# Side-chain swaps in a nanobody against a bacterial acetyltransferase

The surface this nanobody covers is a patch of beta strands and neighbouring loops on its target, a bacterial GNAT family N-acetyltransferase. Measured binding data play no part in what follows, as every structure and outcome is computed.

The target sequence: MIRIIPPVTHIETIAEAPAIRELHRLRQQYGPGRWRKKKGIALVETEDGANQLAEIHWYEAHGIGKVKMKVKRWL

The starting nanobody (VHH): QLQLVESGGGLVQAGGSLRLSCTASGSSELMGWFRQGPGKEREFVAVIFVDDGITYYVDSVKGRFTISRDNAKNTLYLQMNSLKSEDTAVYYCAAKPSLEAEGYYWGKGTRVTVSS

Modelled complex:
Amino acid sequence: MIRIIPPVTHIETIAEAPAIRELHRLRQQYGPGRWRKKKGIALVETEDGANQLAEIHWYEAHGIGKVKMKVKRWL
Amino acid sequence: QLQLVESGGGLVQAGGSLRLSCTASGSSELMGWFRQGPGKEREFVAVIFVDDGITYYVDSVKGRFTISRDNAKNTLYLQMNSLKSEDTAVYYCAAKPSLEAEGYYWGKGTRVTVSS
Repeated sequence: MIRIIPPVTHIETIAEAPAIRELHRLRQQYGPGRWRKKKGIALVETEDGANQLAEIHWYEAHGIGKVKMKVKRWL
Repeated sequence: QLQLVESGGGLVQAGGSLRLSCTASGSSELMGWFRQGPGKEREFVAVIFVDDGITYYVDSVKGRFTISRDNAKNTLYLQMNSLKSEDTAVYYCAAKPSLEAEGYYWGKGTRVTVSS
């Protein structure tokens, strides 16, 4: 299991509702809201315990928080 | 070709301090330090984003190590305080000219030995 280590920096919004392709699934799983897809940079602890910087993507909405955080690419 | 030259390594007693330096031959977007201890793989220590100065540290060095950069001298530093025997390693300067680069350019390393 990888672990994303706070803080996430260099945060940018890369898509907003309704432009999010996964919007219907997000609303089903987590609820209605103004969803945004975001990216940022964070340190990640890999399964072997090593640390590596990465570009992270996630979705978020007010009142719900961040969901589906994943490593998009390693730095 | 980006070239990186480290200096400042040496032998120090536990609890002591050292300052590592790295002079770069060209510009970069991300610079940092990695280390390789005896019998271990190279591991991340700290990085700094050149443009805005944002830093990241491996948890084991937070509060003890400080990464910094002198833009005028194109020189990267690592101030290492409260050194522990676990910090014994070869320390490598690393740099990415662009965040889109596939890997880091590496220096040859400088040895740090922390005696108990």

Residues are numbered sequentially along each chain, without an antibody scheme. The target's strands supply I41, A42, L43, N51, L53 and R73, and its loops add P7, T9, H10 and L75. Each mutant is built on, and compared with, the best design so far, called the working design.

## I54->N

Binder I54 rests against target H10. Is I54->N predicted to hurt or help binding?

It hurts badly in the prediction, and the starting design stays. The mutant cannot be placed reliably on the target, so its contacts are unknown. A polar amide may be a poor substitute for hydrocarbon against the histidine ring.

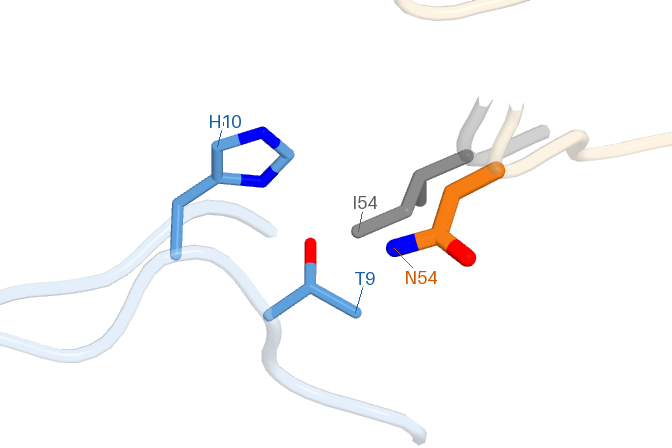
Binder swap I54->N beside target T9 and H10, with the old side chain gray, the new one orange and the target's residues blue. The close-ups each come from a single predicted structure, whose polar contacts are dashed; a bond that most other predictions lack is treated as absent in the text.

## L30->Q/D52->N/E100->W

Binder L30 lies against target L53, binder D52 hydrogen-bonds to target H10, and binder E100 forms a salt bridge with target R73. How would binding shift with L30->Q/D52->N/E100->W?

It is predicted to weaken greatly, and the swaps are dropped. No dependable bound arrangement emerges. Making a hydrophobic contact polar and removing the acidic groups could each cost something, but their shares cannot be separated.

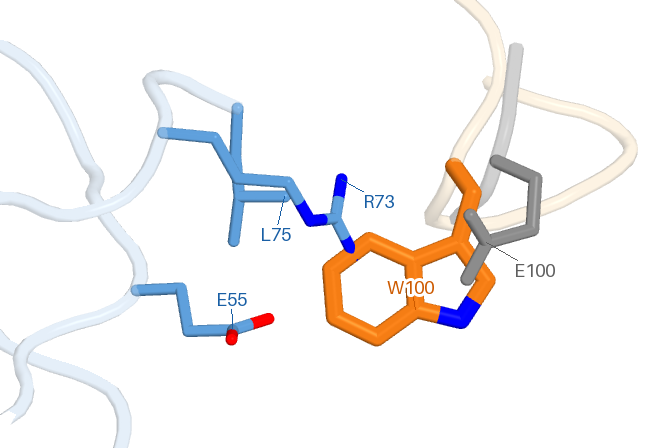
Binder swap E100->W, laid onto the earlier design's pose, with target E55, R73 and L75.

## D51->A/I54->V/A101->V

Binder I54 touches target H10, while binder D51 and A101 have no lasting contact with the target. What is the expected outcome of D51->A/I54->V/A101->V relative to the working design?

Predicted binding is much improved, and this mutant becomes the working design. Binder V54 meets target T9 as well as H10, while binder A51 and V101 still form no persistent contact. The gain could come from the fit at position 54 or from indirect effects on the binder's loops, and no single swap can claim it.

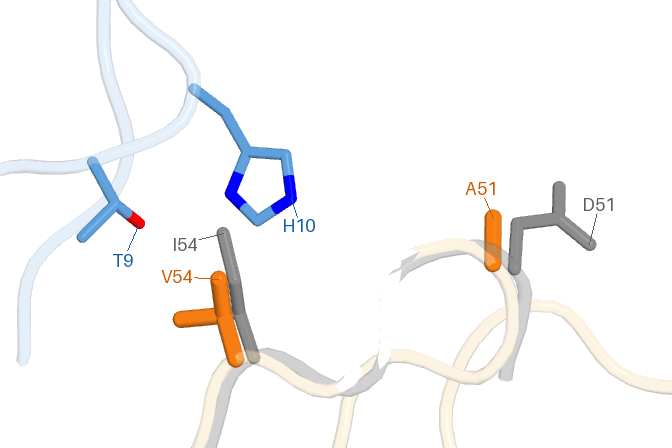
Binder swaps I54->V and D51->A with target T9 and H10.

## L99->Y

Binder L99 hydrogen-bonds through its backbone to target R73. Does L99->Y hurt or help modelled binding?

It hurts by a wide margin, so leucine stays. The model finds no convincing placement for the mutant. Although tyrosine has the same backbone atoms, its bulky ring may disturb the loop that presents them to the target.

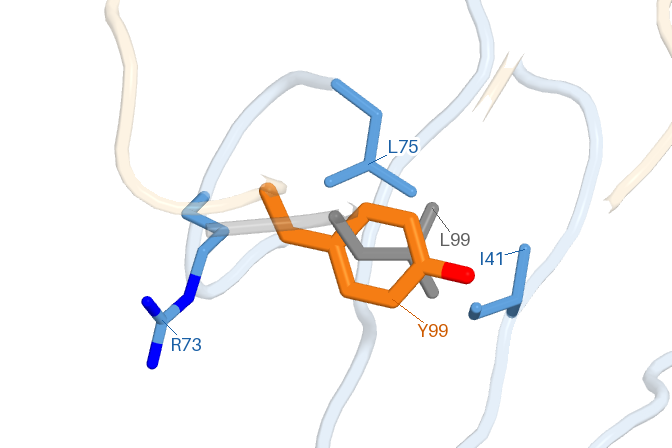
Binder swap L99->Y with target I41, R73 and L75.

## Y56->F

Binder Y56 sits against target T9, I41, A42 and L53, and hydrogen-bonds to T9 and the backbone of I41. How would binding shift with Y56->F?

It is expected to strengthen, and F56 joins the working design. Phenylalanine covers the same target residues without the hydrogen bonds. Burying a hydroxyl means stripping away its water, and in this largely nonpolar spot the bonds it makes may not repay that cost.

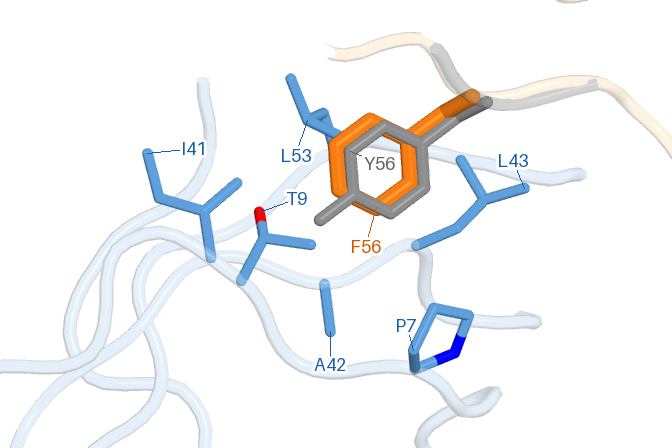
Binder swap Y56->F among target P7, T9, I41, A42, L43 and L53.

## L99->N

Binder L99 offers its backbone to target R73. What outcome is expected from L99->N against the working design?

Predicted binding is impaired, and leucine is kept. Binder N99 retains the backbone hydrogen bond and also leans on target L75, so the contacts do not explain the loss. Leucine may support the loop's shape better than either a small amide or a large ring.

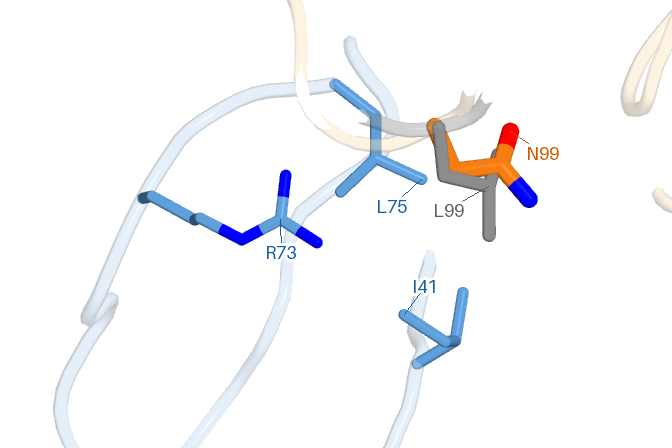
Binder swap L99->N with target I41, R73 and L75.

## F49->R/F56->Y/K96->L

Binder F49 touches target H10, I41 and L53, binder F56 covers target T9, I41, A42 and L53, and binder K96 lies along target L75. Is F49->R/F56->Y/K96->L predicted to hurt or help binding?

It hurts severely in the model, and none of the swaps is kept. How the mutant would sit is uncertain. Tyrosine has already fared worse than phenylalanine at binder position 56, and an arginine charge beside target I41 and L53 plausibly adds to the damage, though that swap is not tested alone.

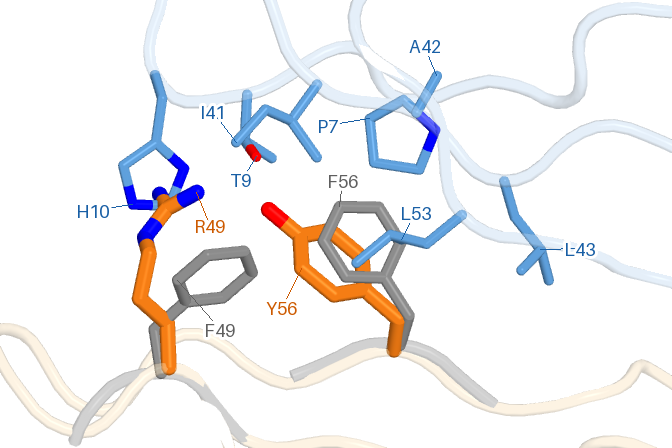
Binder swaps F56->Y and F49->R, laid onto the earlier design's pose, with target P7, T9, H10, I41, A42, L43 and L53.

## L30->Y/V47->E/K96->L

Target L53 is in contact with binder L30 and just grazed by binder V47, while target L75 meets binder K96. How would binding shift with L30->Y/V47->E/K96->L?

It is predicted to weaken sharply, leaving the working design unchanged. There is no trustworthy complex to inspect. Extra bulk and a negative charge near target L53 may both be unwelcome, and the lost lysine could also matter.

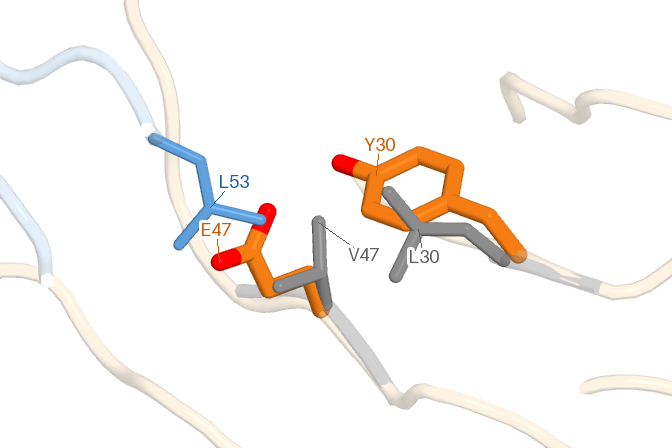
Binder swaps V47->E and L30->Y, laid onto the earlier design's pose, with target L53.

## L99->Y alongside F56

The working design now carries F56, and its L99 backbone still bonds to target R73. What is the expected outcome of L99->Y in this setting?

Predicted binding is again greatly impaired, so L99 remains. Binder Y99 only brushes target R73 and L75, and the backbone hydrogen bond is gone. This fits the idea that a side chain can matter by positioning its own backbone.

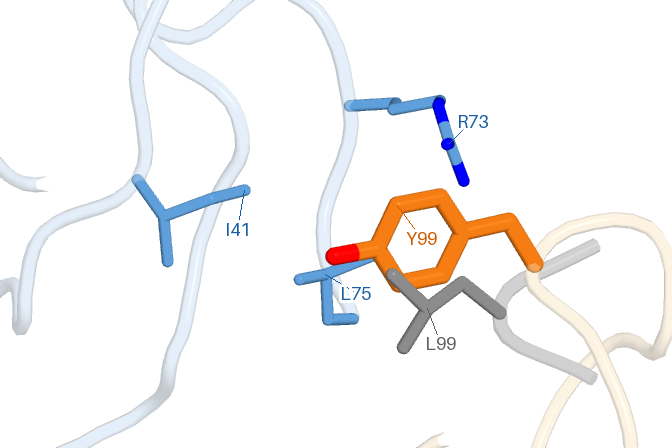
Binder swap L99->Y near target I41, R73 and L75.

## L30->E/L99->H/Y104->N

Binder L30 and Y104 rest on target L53 and L75 respectively, and binder L99 makes its backbone bond to target R73. Does L30->E/L99->H/Y104->N hurt or help computed binding?

It hurts a great deal, and the mutant is set aside with no well-defined binding position. Both target leucines are offered more polar partners, which probably suits them poorly. Replacing binder L99, already costly in single swaps, may contribute too.

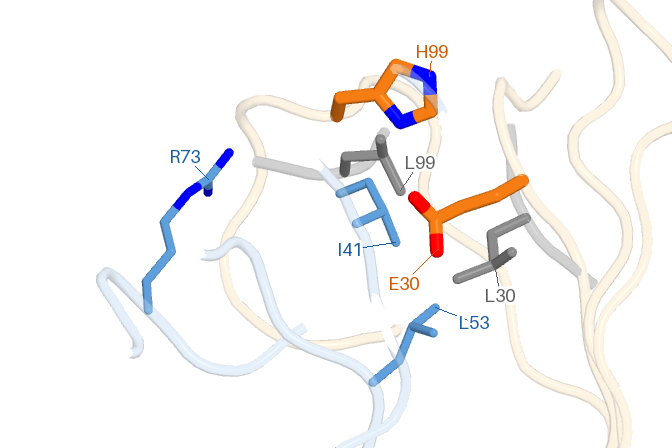
Binder swaps L99->H and L30->E with target I41, L53 and R73.

## D52->F

Binder D52 hydrogen-bonds to target H10. How would binding shift with D52->F?

It is expected to weaken drastically, so aspartate stays. Binder F52 loses the hydrogen bond and finds no stable contact in exchange. A carboxylate can accept a bond from a histidine NH, whereas a phenyl ring has no comparable group, which likely accounts for the loss.

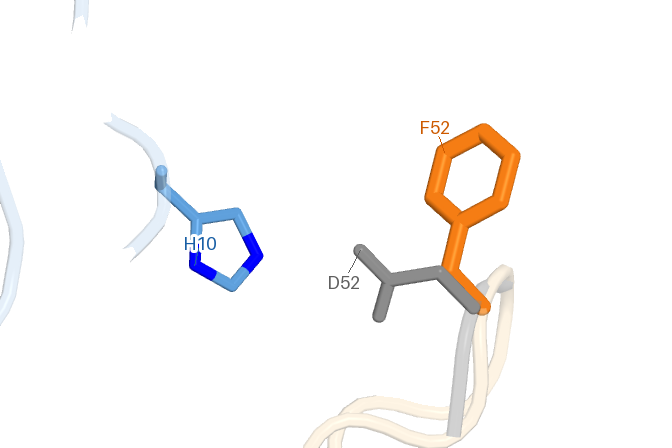
Binder swap D52->F with target H10.

## L30->D/V54->I/K96->E

Binder L30 contacts target L53, binder V54 contacts target T9 and H10, and binder K96 contacts target L75. What outcome is expected from L30->D/V54->I/K96->E relative to the working design?

Modelled binding is heavily impaired, and the swaps are discarded. The mutant has no reliable docked position. The acids are the likelier culprits, since each puts a carboxylate where a target leucine had hydrocarbon to lean on, but this mutant alone cannot establish that.

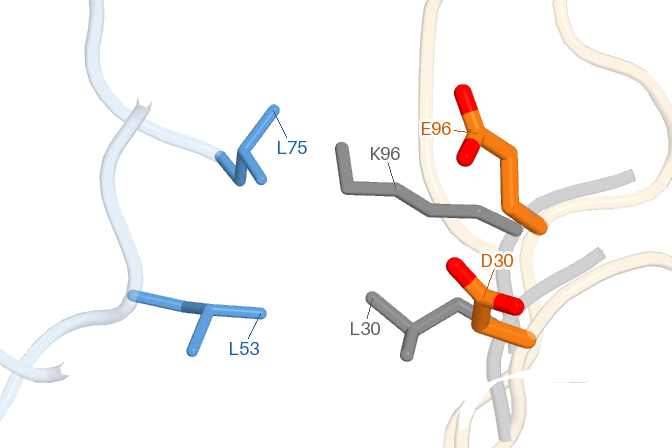
Binder swaps K96->E and L30->D, laid onto the earlier design's pose, with target L53 and L75.

## V54->I

Binder V54 nestles against target T9 and H10. Is V54->I by itself predicted to hurt or help binding?

Neither: the prediction is about the same, and valine stays. Binder I54 touches the same target residues, so either branched hydrophobic side chain seems to serve. This points to the acids as the trouble in the previous mutant, and cautions against crediting valine for the gain from D51->A/I54->V/A101->V.

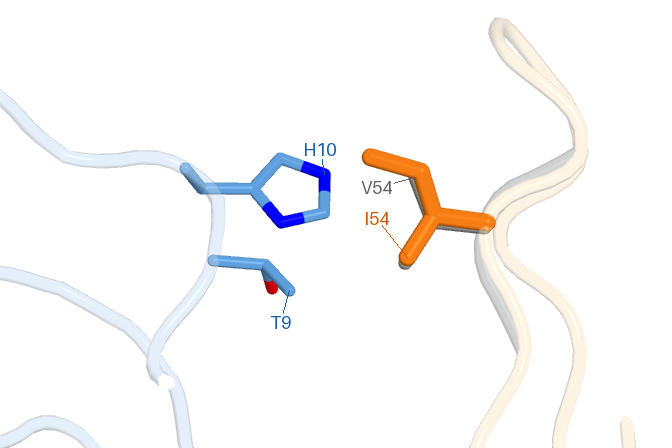
Binder swap V54->I with target T9 and H10.

## A51->N/F56->Y/V101->I

Binder A51 and V101 have no regular partner on the target, while binder F56 lies over target T9, I41, A42 and L53. How would binding shift with A51->N/F56->Y/V101->I?

It is predicted to weaken, and the working design stands. Binder Y56 regains its hydrogen bonds to target T9 and the I41 backbone, but now packs only against A42 and L53. The result agrees with the earlier preference for phenylalanine, although the other swaps may share the blame.

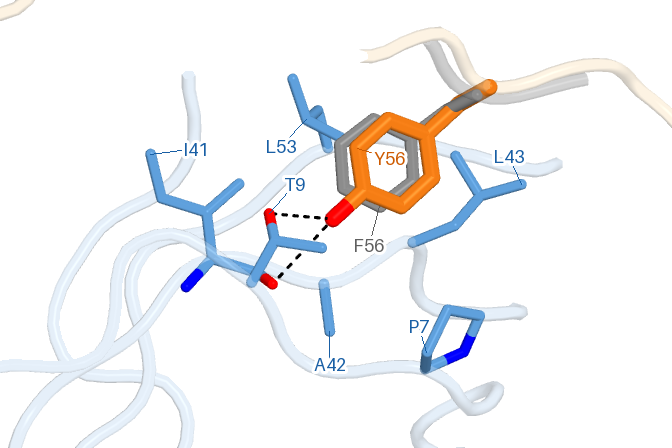
Binder swap F56->Y among target P7, T9, I41, A42, L43 and L53.

## D52->P

Binder D52 is the hydrogen-bond partner of target H10. What is the expected outcome of D52->P against the working design?

Predicted binding is severely impaired, and D52 is retained. Proline makes only glancing contact with target H10. As with phenylalanine, the missing hydrogen bond is a likely cause, and proline's rigid backbone may also distort the loop.

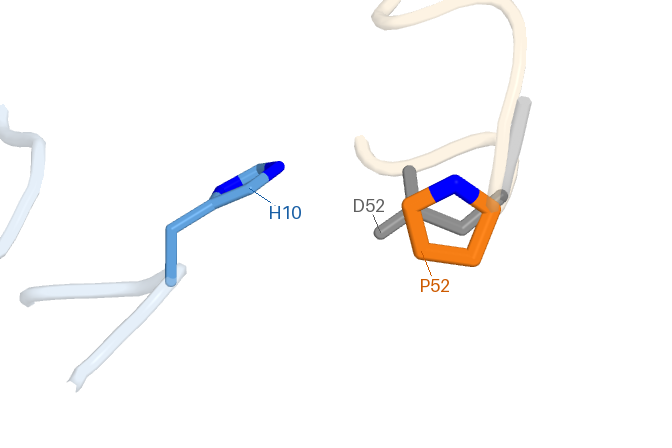
Binder swap D52->P with target H10.

## Y104->P

Binder Y104 lies against target L75. Does Y104->P hurt or help predicted binding?

It hurts, and tyrosine is kept. Binder P104 holds no consistent contact with the target. Its small ring probably cannot reach the leucine that the aromatic side chain covers.

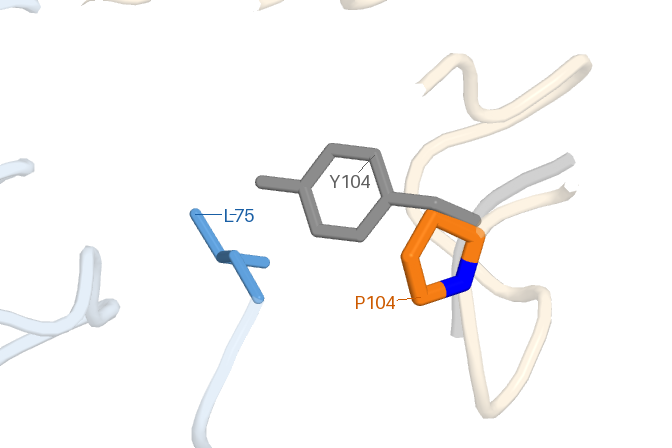
Binder swap Y104->P with target L75.

## The design with D51->A/I54->V/Y56->F/A101->V

The best design overall carries D51->A/I54->V/Y56->F/A101->V. It is predicted to bind far better than the starting nanobody, and its interface is modelled with confidence.

Its sequence: QLQLVESGGGLVQAGGSLRLSCTASGSSELMGWFRQGPGKEREFVAVIFVADGVTFYVDSVKGRFTISRDNAKNTLYLQMNSLKSEDTAVYYCAAKPSLEVEGYYWGKGTRVTVSS

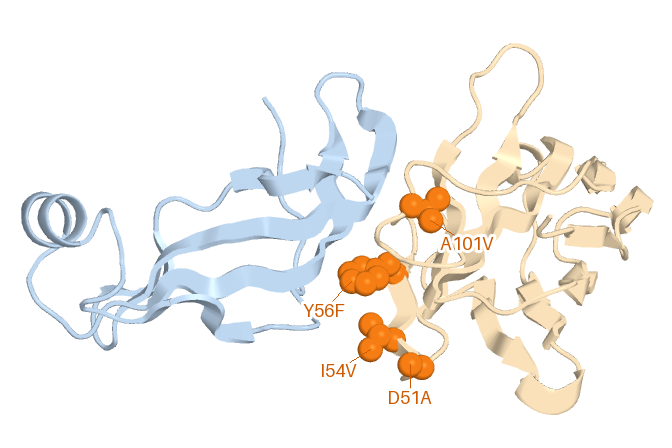
The whole final complex, with the target pale blue, the binder pale orange and the side chains that differ from the start as orange spheres.

## What does this target want from a binder?

The predictions favor a nonpolar cover over target I41, A42 and L53, supplied by binder L30, F49 and F56. At position 56, phenylalanine beats tyrosine despite giving up hydrogen bonds. Binder F44, never varied, extends the cover to target L43 and N51.

Near target T9 and H10, they favor a hydrogen-bonding aspartate at binder position 52 and valine or isoleucine at 54. Toward the target's C-terminus, they favor leucine at binder position 99, its backbone bonded to target R73, with binder K96's long side chain and Y104's ring against target L75. The starting salt bridge from binder E100 is not among the final contacts. Binder A51 and V101 are worth keeping as part of a large predicted gain, though contacts do not explain their role.

The single swaps to avoid in the binder are phenylalanine or proline at 52, asparagine at 54, tyrosine or asparagine at 99, and proline at 104. New charges or polar groups facing target I41, L53 and L75 also look unfavorable, though that evidence comes mainly from mutants with several swaps at once.